Reading side-chain swaps in a minibinder against a Pleionea phosphatase

The binder covers a patch on a protein-tyrosine phosphatase family protein from Pleionea, where an exposed strand edge runs beside helices. The binder, 66 residues long, lays its first helix on the helical part and pairs its third strand with that edge. All structures and binding effects here are computed predictions, not measurements.

Target sequence: MAKFEDSNITFYYWPVEEGKLIAGSTPVSYESYASKQYIKHLLDMGVRTFISLQEEDEVARKPFAFYHDALQRLAEERGVETTFIRVPVMDGTVFNDASIVHLLDMIDAANKRNQIVYIHCLAGHGRTGTIVGCWLARHGLRGEDALNKITELRSHDPYLREKKCPQKPAQTNKVRSWSEKTSAL

Starting binder: DDEDDEEFLEAIRRFLLYIARNGDYKVTVERSESGSLRIQVVRTSDSLKVDVYLSLKSSRLSLLEF

Structure prediction before any mutation:
Amino acid sequence: MAKFEDSNITFYYWPVEEGKLIAGSTPVSYESYASKQYIKHLLDMGVRTFISLQEEDEVARKPFAFYHDALQRLAEERGVETTFIRVPVMDGTVFNDASIVHLLDMIDAANKRNQIVYIHCLAGHGRTGTIVGCWLARHGLRGEDALNKITELRSHDPYLREKKCPQKPAQTNKVRSWSEKTSAL
Amino acid sequence: DDEDDEEFLEAIRRFLLYIARNGDYKVTVERSESGSLRIQVVRTSDSLKVDVYLSLKSSRLSLLEF
């Protein structure tokens, strides 16, 4: 677990699966220098695909173009290519199943390119934890095992341990019940 | 390799087509000064916006056509 505190704004993240997936809070703050340092850190860890679950109004005060413009410039300085995807999910809710499948497919496709994905919302607990839980379920940790894994992955950090992940019953139920079976006759 | 890149771009394309599946939508495709591709899909019924920014070479952009 790693945690950055700069100008009273906390950027934190937690690895989900080595070499594949990292989850956390938004890597932006009101201070552009701090945001650049957070994005640099993610790039230096090997993150190349960034998935934001934030709604438009959550990013209205920080120009959306500023974050991905800063990401693009920092990536160019390193000679690497990046992808940024923003898919809004209302805070405290769940995506429909088909949207979740597409998100998991994009994560897995990035991983086939040997690229690490960073997935986040604002705080990295509710919406992010839902997608992470479904990803774990796809990859063999069905039902309660996915939820227990999320708790384990966050257990060594006092701050992350105190926060429910996912946060709402609808979110935990989505993870617990996640199945991608195709019904056949 | 090139096959893995194509699979990744196809996964993005399928997602964007899914978002646009059931009604009126607008797609904006812009190339930035740095050469990155910026794609926005707006579903007109509820103004849902999905944004994708790619720093891909131009030869691969045909995989994202609508």

Each design is compared with the parent, the best design so far. Swapped residues belong to the binder, and the partners they touch belong to the target.

Problem. A design swaps I to Q at position 19, D to P at position 24 and S to K at position 55. Only loop residue S55 has a steady contact, hydrogen bonding to the target's T82 backbone. How does it rank?

Solution. It ranks worse. Q19 gains a hydrogen bond to S99, but K55 gives up the T82 bonds and lies against E81. Loosening the end of the strand pairing may be the cost.

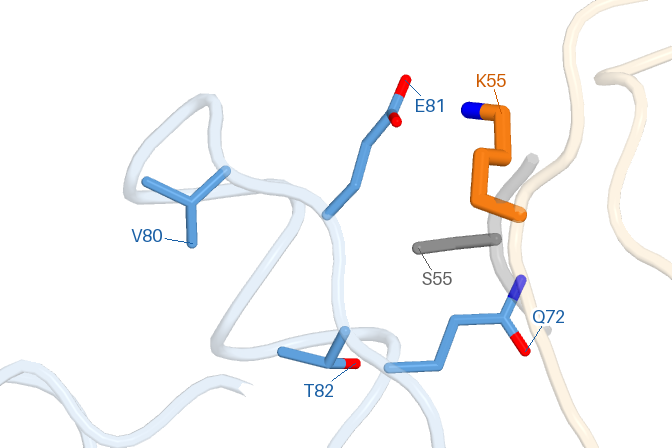
S to K at position 55 near target E81 and T82, with the old side chain gray, the new one orange and target residues blue. These views use one predicted model apiece and draw its polar contacts as dashes; the text follows the consensus of the predictions, so the two can differ.

Problem. What follows from D to Y at position 4, F to V at position 15 and V to I at position 52? Helix residue D4 touches K112 and R113, F15 rests on V87, H102 and M106, and strand residue V52 meets I85.

Solution. The design ranks far worse, with no reliable placement on the target. Losing the large F15 ring is a plausible cause, but there are no new contacts to check.

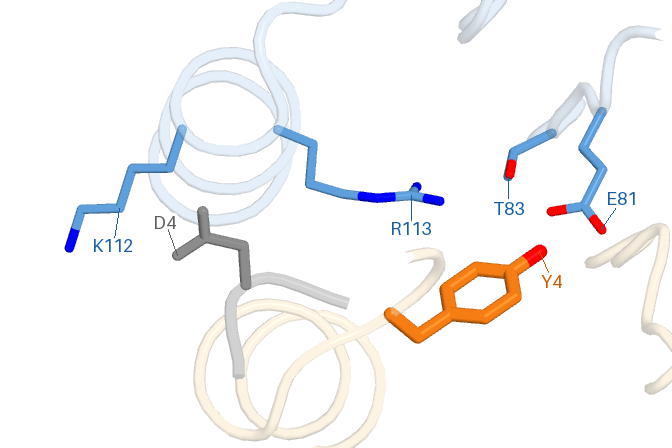
D to Y at position 4, overlaid on the parent's pose near target K112 and R113.

Problem. Consider F to Y at position 8, Y to E at position 18, S to G at position 36 and D to M at position 51. In the helix, F8 nestles among T83, A109, A110 and R113, while Y18 hydrogen bonds to N96. On the strands, S36 grazes Q72 and D51 forms a salt bridge with R86. What happens?

Solution. This combination ranks worse. Y8 adds hydrogen bonds to T49 and T83, but the N96 bond and R86 bridge vanish, and G36 has no lasting contact. Burying a hydroxyl costs it water, so those new bonds may bring little.

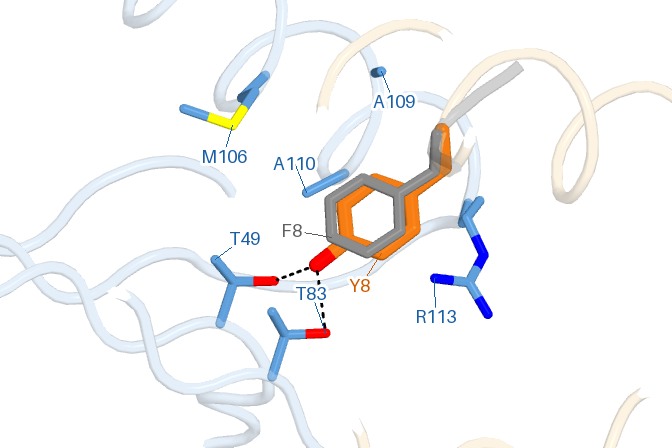
F to Y at position 8 among target T49, T83, A109, A110 and R113.

Problem. A design has I to Q at position 19, V to L at position 41, V to I at position 50 and L to I at position 54. I19 and V41 lack steady partners. On the third strand, V50 skims R86, V87 and P88, and L54 leans on T83. Better or worse?

Solution. It ranks better and becomes the parent. Q19 bonds to S99, I50 settles against V87, and I54 only brushes T82 and T83. The added bond and closer nonpolar fit may help, although Q19 also appeared in a design that ranked worse.

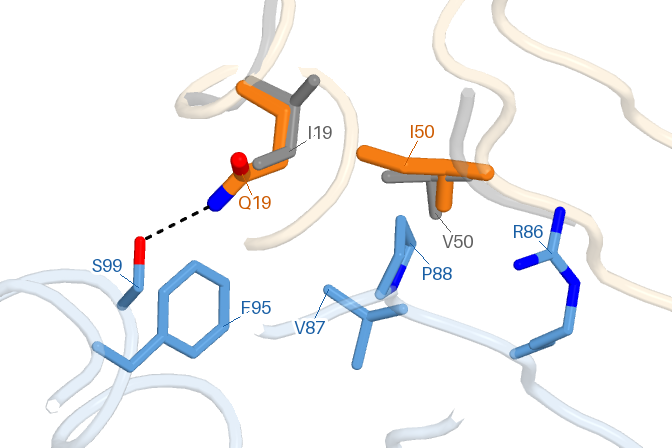
V to I at position 50 and I to Q at position 19 near target V87 and S99.

Problem. Take F to H at position 15, Q to F at position 19 and K to Q at position 49. F15 sits among V87, F95, H102 and M106, Q19 bonds to S99, and strand residue K49 pairs with E56. What is predicted?

Solution. The result ranks far worse. H15 loses F95, F19 cannot make the S99 bond, and neutral Q49 loses the salt bridge. A polar ring probably suits this largely oily patch poorly.

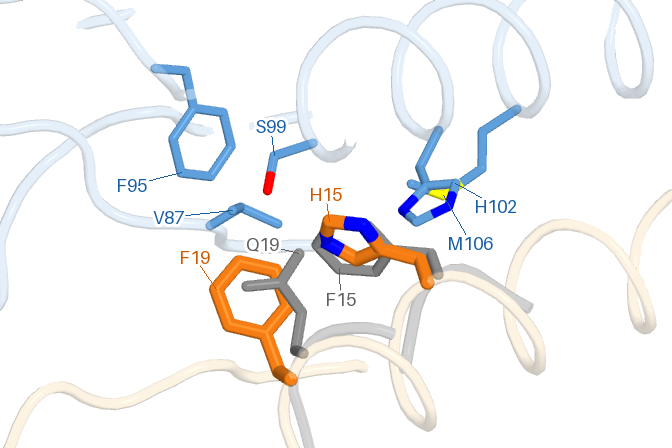
F to H at position 15 and Q to F at position 19 near target F95, S99, H102 and M106.

Problem. How do the strands take S to Y at position 36, D to Y at position 51 and Y to L at position 53? S36 grazes Q72, D51 touches F64 and bridges to R86, and Y53 bonds to H68 and lies against F84.

Solution. The ranking is about the same, so the parent stays. Y36 and L53 contact Q72, and the H68 bond and R86 bridge go, while binder R38 gains a bridge to target D69. Backbone bonds to F84 and R86 survive, which may explain the tolerance.

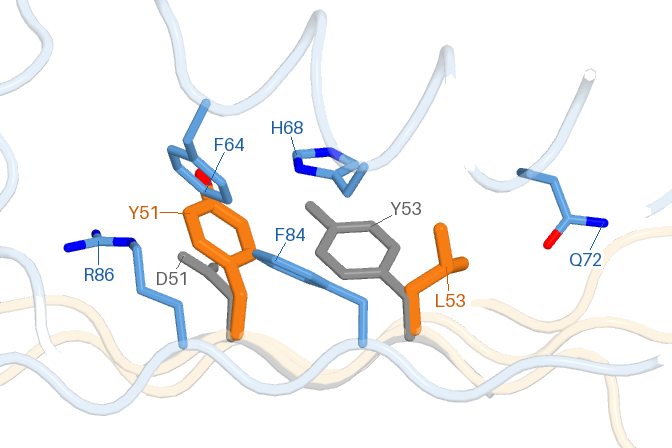
Y to L at position 53 and D to Y at position 51 near target H68, F84 and R86.

Problem. The helix receives D to S at position 5, A to V at position 11 and I to V at position 12. D5 forms a salt bridge with R113, and A11 and I12 both touch M106. Where does this land?

Solution. It ranks worse. V11 reaches D105 and A109 too, but S5 offers R113 only a hydrogen bond and V12 draws back from M106. The lost charge pair and looser fit could both contribute.

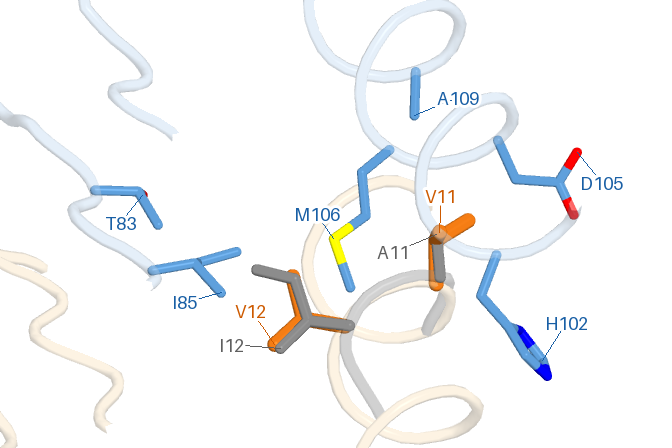
A to V at position 11 and I to V at position 12 around target M106.

Problem. What about I to V at position 50, D to E at position 51, L to I at position 56 and E to T at position 65? I50 meets V87, D51 bridges to R86, loop residue L56 touches E81 and R113, and E65 has no regular partner.

Solution. The design ranks level with the parent, which is kept. V50 still meets V87 and E51 still bridges to R86, so similar chemistry seems sufficient. I56 loosens and binder K49 loses its bridge to target E56, at no evident net cost.

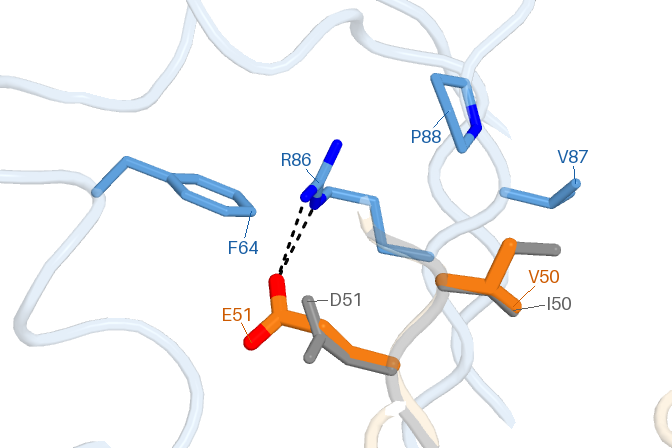
D to E at position 51 and I to V at position 50 beside target R86 and V87.

Problem. A design carries K to W at position 49, D to R at position 51, I to T at position 54 and L to Y at position 56. K49 pairs with E56 and bonds to the R86 backbone, D51 pairs with R86, I54 brushes T82 and T83, and L56 touches E81 and R113. How does it fare?

Solution. It ranks worse. W49 loses its bridge and hydrogen bond, and Y56 keeps only R113. R51 bridges to E56 but puts positive charge beside R86, a likely penalty that T54's new bonds to T82 and T83 apparently cannot offset.

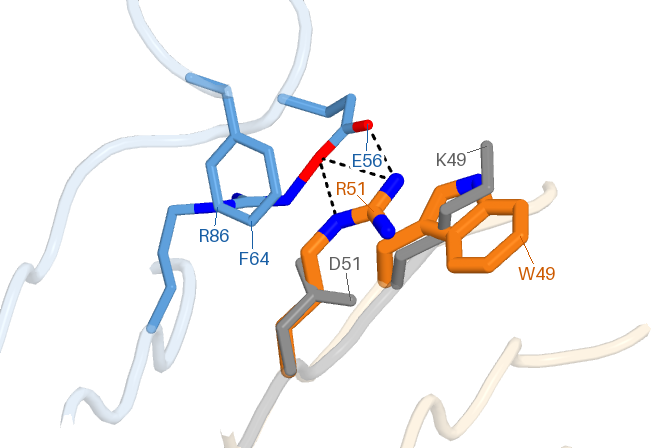
D to R at position 51 and K to W at position 49 near target E56 and R86.

Problem. Consider D to S at position 1, I to V at position 54 and L to I at position 63. Neither D1 nor second-helix residue L63 has a steady contact, and I54 only brushes T82 and T83. Does the ranking move?

Solution. Yes, the design ranks better and is the new parent. V54 touches just as lightly, and S1 and I63 stay clear of the target. The contacts do not explain the gain.

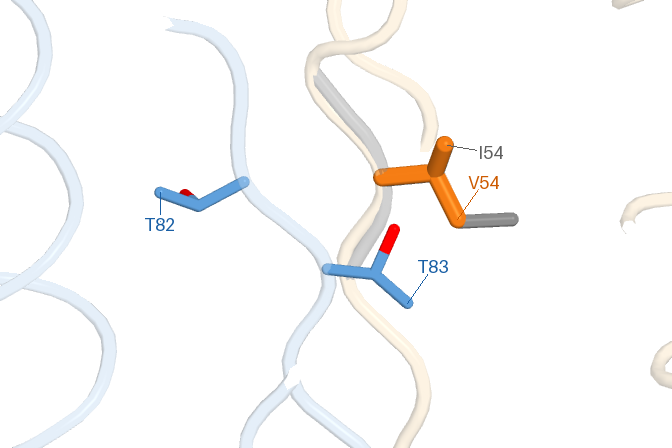
I to V at position 54 beside target T82 and T83.

Problem. Try F to W at position 8, R to K at position 14, V to Y at position 52 and V to N at position 54. F8 occupies its pocket by A109 and A110, helix residue R14 skims H102 and D105, V52 meets I85, and V54 brushes T82 and T83. What results?

Solution. This design ranks far worse. W8 additionally reaches T49 and M106, K14 only skims H102, Y52 trades I85 for T83, and N54 bonds to E81 and T83. Neighboring binder residues lose contacts, suggesting that the larger rings disturb the fit.

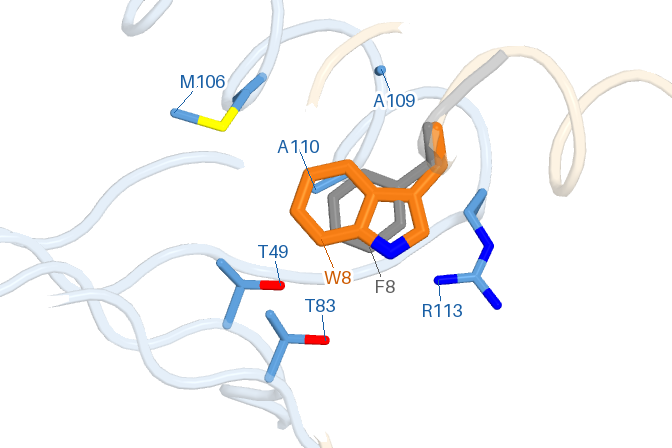
F to W at position 8 among target T49, T83, M106, A109, A110 and R113.

Problem. What comes of F to W at position 15, R to V at position 38 and I to M at position 50? F15 fills the patch by F95 and M106, second-strand residue R38 grazes D69, and I50 meets V87.

Solution. The swaps together rank worse. W15 trades F95 for I85, V38 loses touch with the target, and M50 shifts to P88. Binder Y18 also loses its bond to N96, so the bigger ring may nudge the helix.

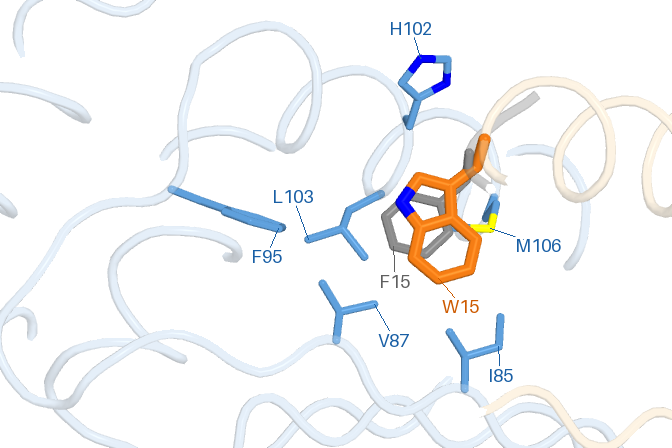
F to W at position 15 among target I85, V87, F95, H102 and M106.

Problem. A design makes F to M at position 8, Y to Q at position 18 and I to M at position 50. F8 touches T83, A109, A110 and R113, Y18 bonds to N96, and I50 meets V87. How does it compare?

Solution. It ranks far worse. M8 loses T83, Q18 loses the N96 bond, and M50 again moves to P88. Flexible chains probably fill these spaces less well than the rings and branched side chain they replace.

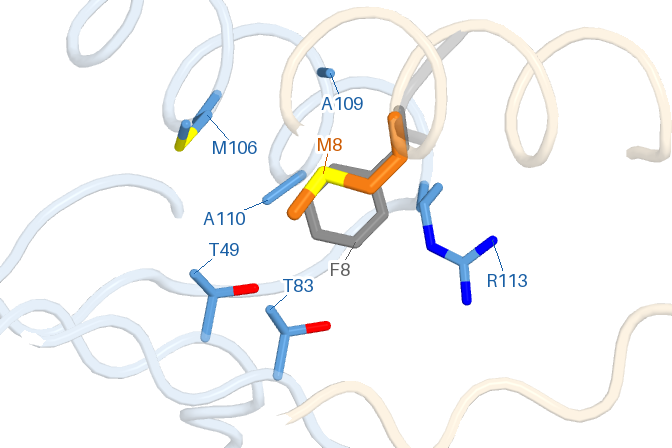
F to M at position 8 near target T83, A109, A110 and R113.

Problem. Weigh D to G at position 5, R to H at position 14, S to H at position 55 and K to R at position 57. D5 bridges to R113, R14 skims H102 and D105, S55 bonds to T82, and loop residue K57 holds E81. Which way does it go?

Solution. The design ranks worse, although R57 gains a salt bridge with E81. H14 only skims H102, G5 loses the R113 bridge, and H55 reaches Q72 but retains only backbone pairing with T82. Glycine may also weaken the helix.

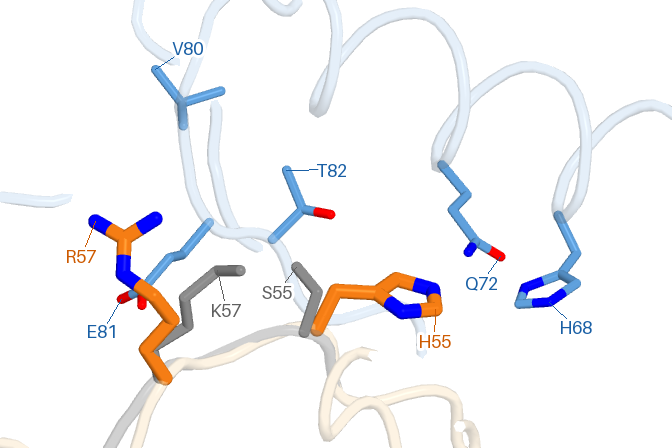
S to H at position 55 and K to R at position 57 near target Q72, E81 and T82.

Problem. What is expected from I to W at position 12, V to L at position 54 and K to Y at position 57? I12 rests on M106, V54 brushes T82 and T83, and K57 lies along E81 and bonds to its backbone.

Solution. The outcome ranks far worse. W12 extends to T83, F84 and I85, L54 leans on T83, and Y57 keeps only the backbone bond. Despite its wider contact, tryptophan may crowd the seam between helix and strand.

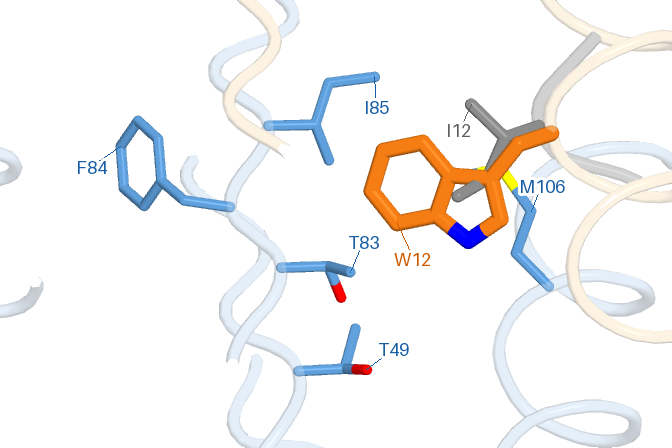
I to W at position 12 near target T83, F84, I85 and M106.

Problem. A design has R to S at position 21, S to K at position 36 and L to Q at position 48. Loop residue R21 has no steady partner, S36 now bonds to Q72, and strand residue L48 touches P88. What is the effect?

Solution. It ranks about the same, and the parent remains. S21 stays free, K36 trades the Q72 bond for a bridge to E76, and Q48 still touches P88. These peripheral sites seem to accept varied chemistry.

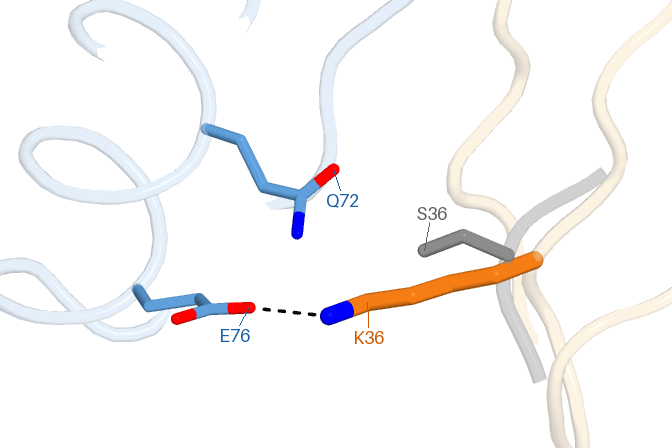
S to K at position 36 near target Q72 and E76.

The best design overall carries S1, Q19, L41, I50, V54 and I63. It ranks far better than the start, with a confidently predicted interface.

Final binder: SDEDDEEFLEAIRRFLLYQARNGDYKVTVERSESGSLRIQLVRTSDSLKIDVYVSLKSSRLSILEF

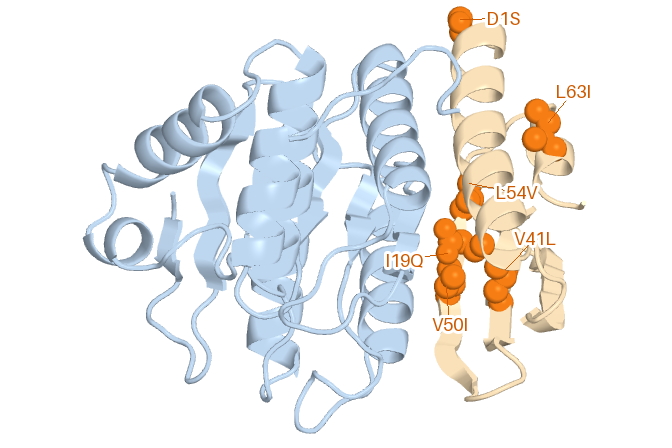
The final complex, with the target pale blue, the binder pale orange and side chains that differ from the start as orange spheres.

Because swaps came in groups, preferences at single positions are inferences. On the binder's helix, the predictions favor phenylalanine at position 8, by target A109 and A110, and at position 15, by target V87, F95 and M106, with isoleucine at position 12 between them. Around this nonpolar core they favor an acid at position 5 for R113, tyrosine at position 18 for N96 and possibly glutamine at position 19 for S99.

Along the binder's strand, they favor unbroken backbone pairing with target T82, F84 and R86, compact branched side chains at positions 50, 52 and 54, and serine at position 55. Lysine suits position 49 and an acid suits position 51, though neither salt bridge appears essential. Positions 36, 48 and 53 allow some variety. The predictions disfavor tryptophan or polar replacements in the core, shrinking its side chains, and positive charge facing target R86.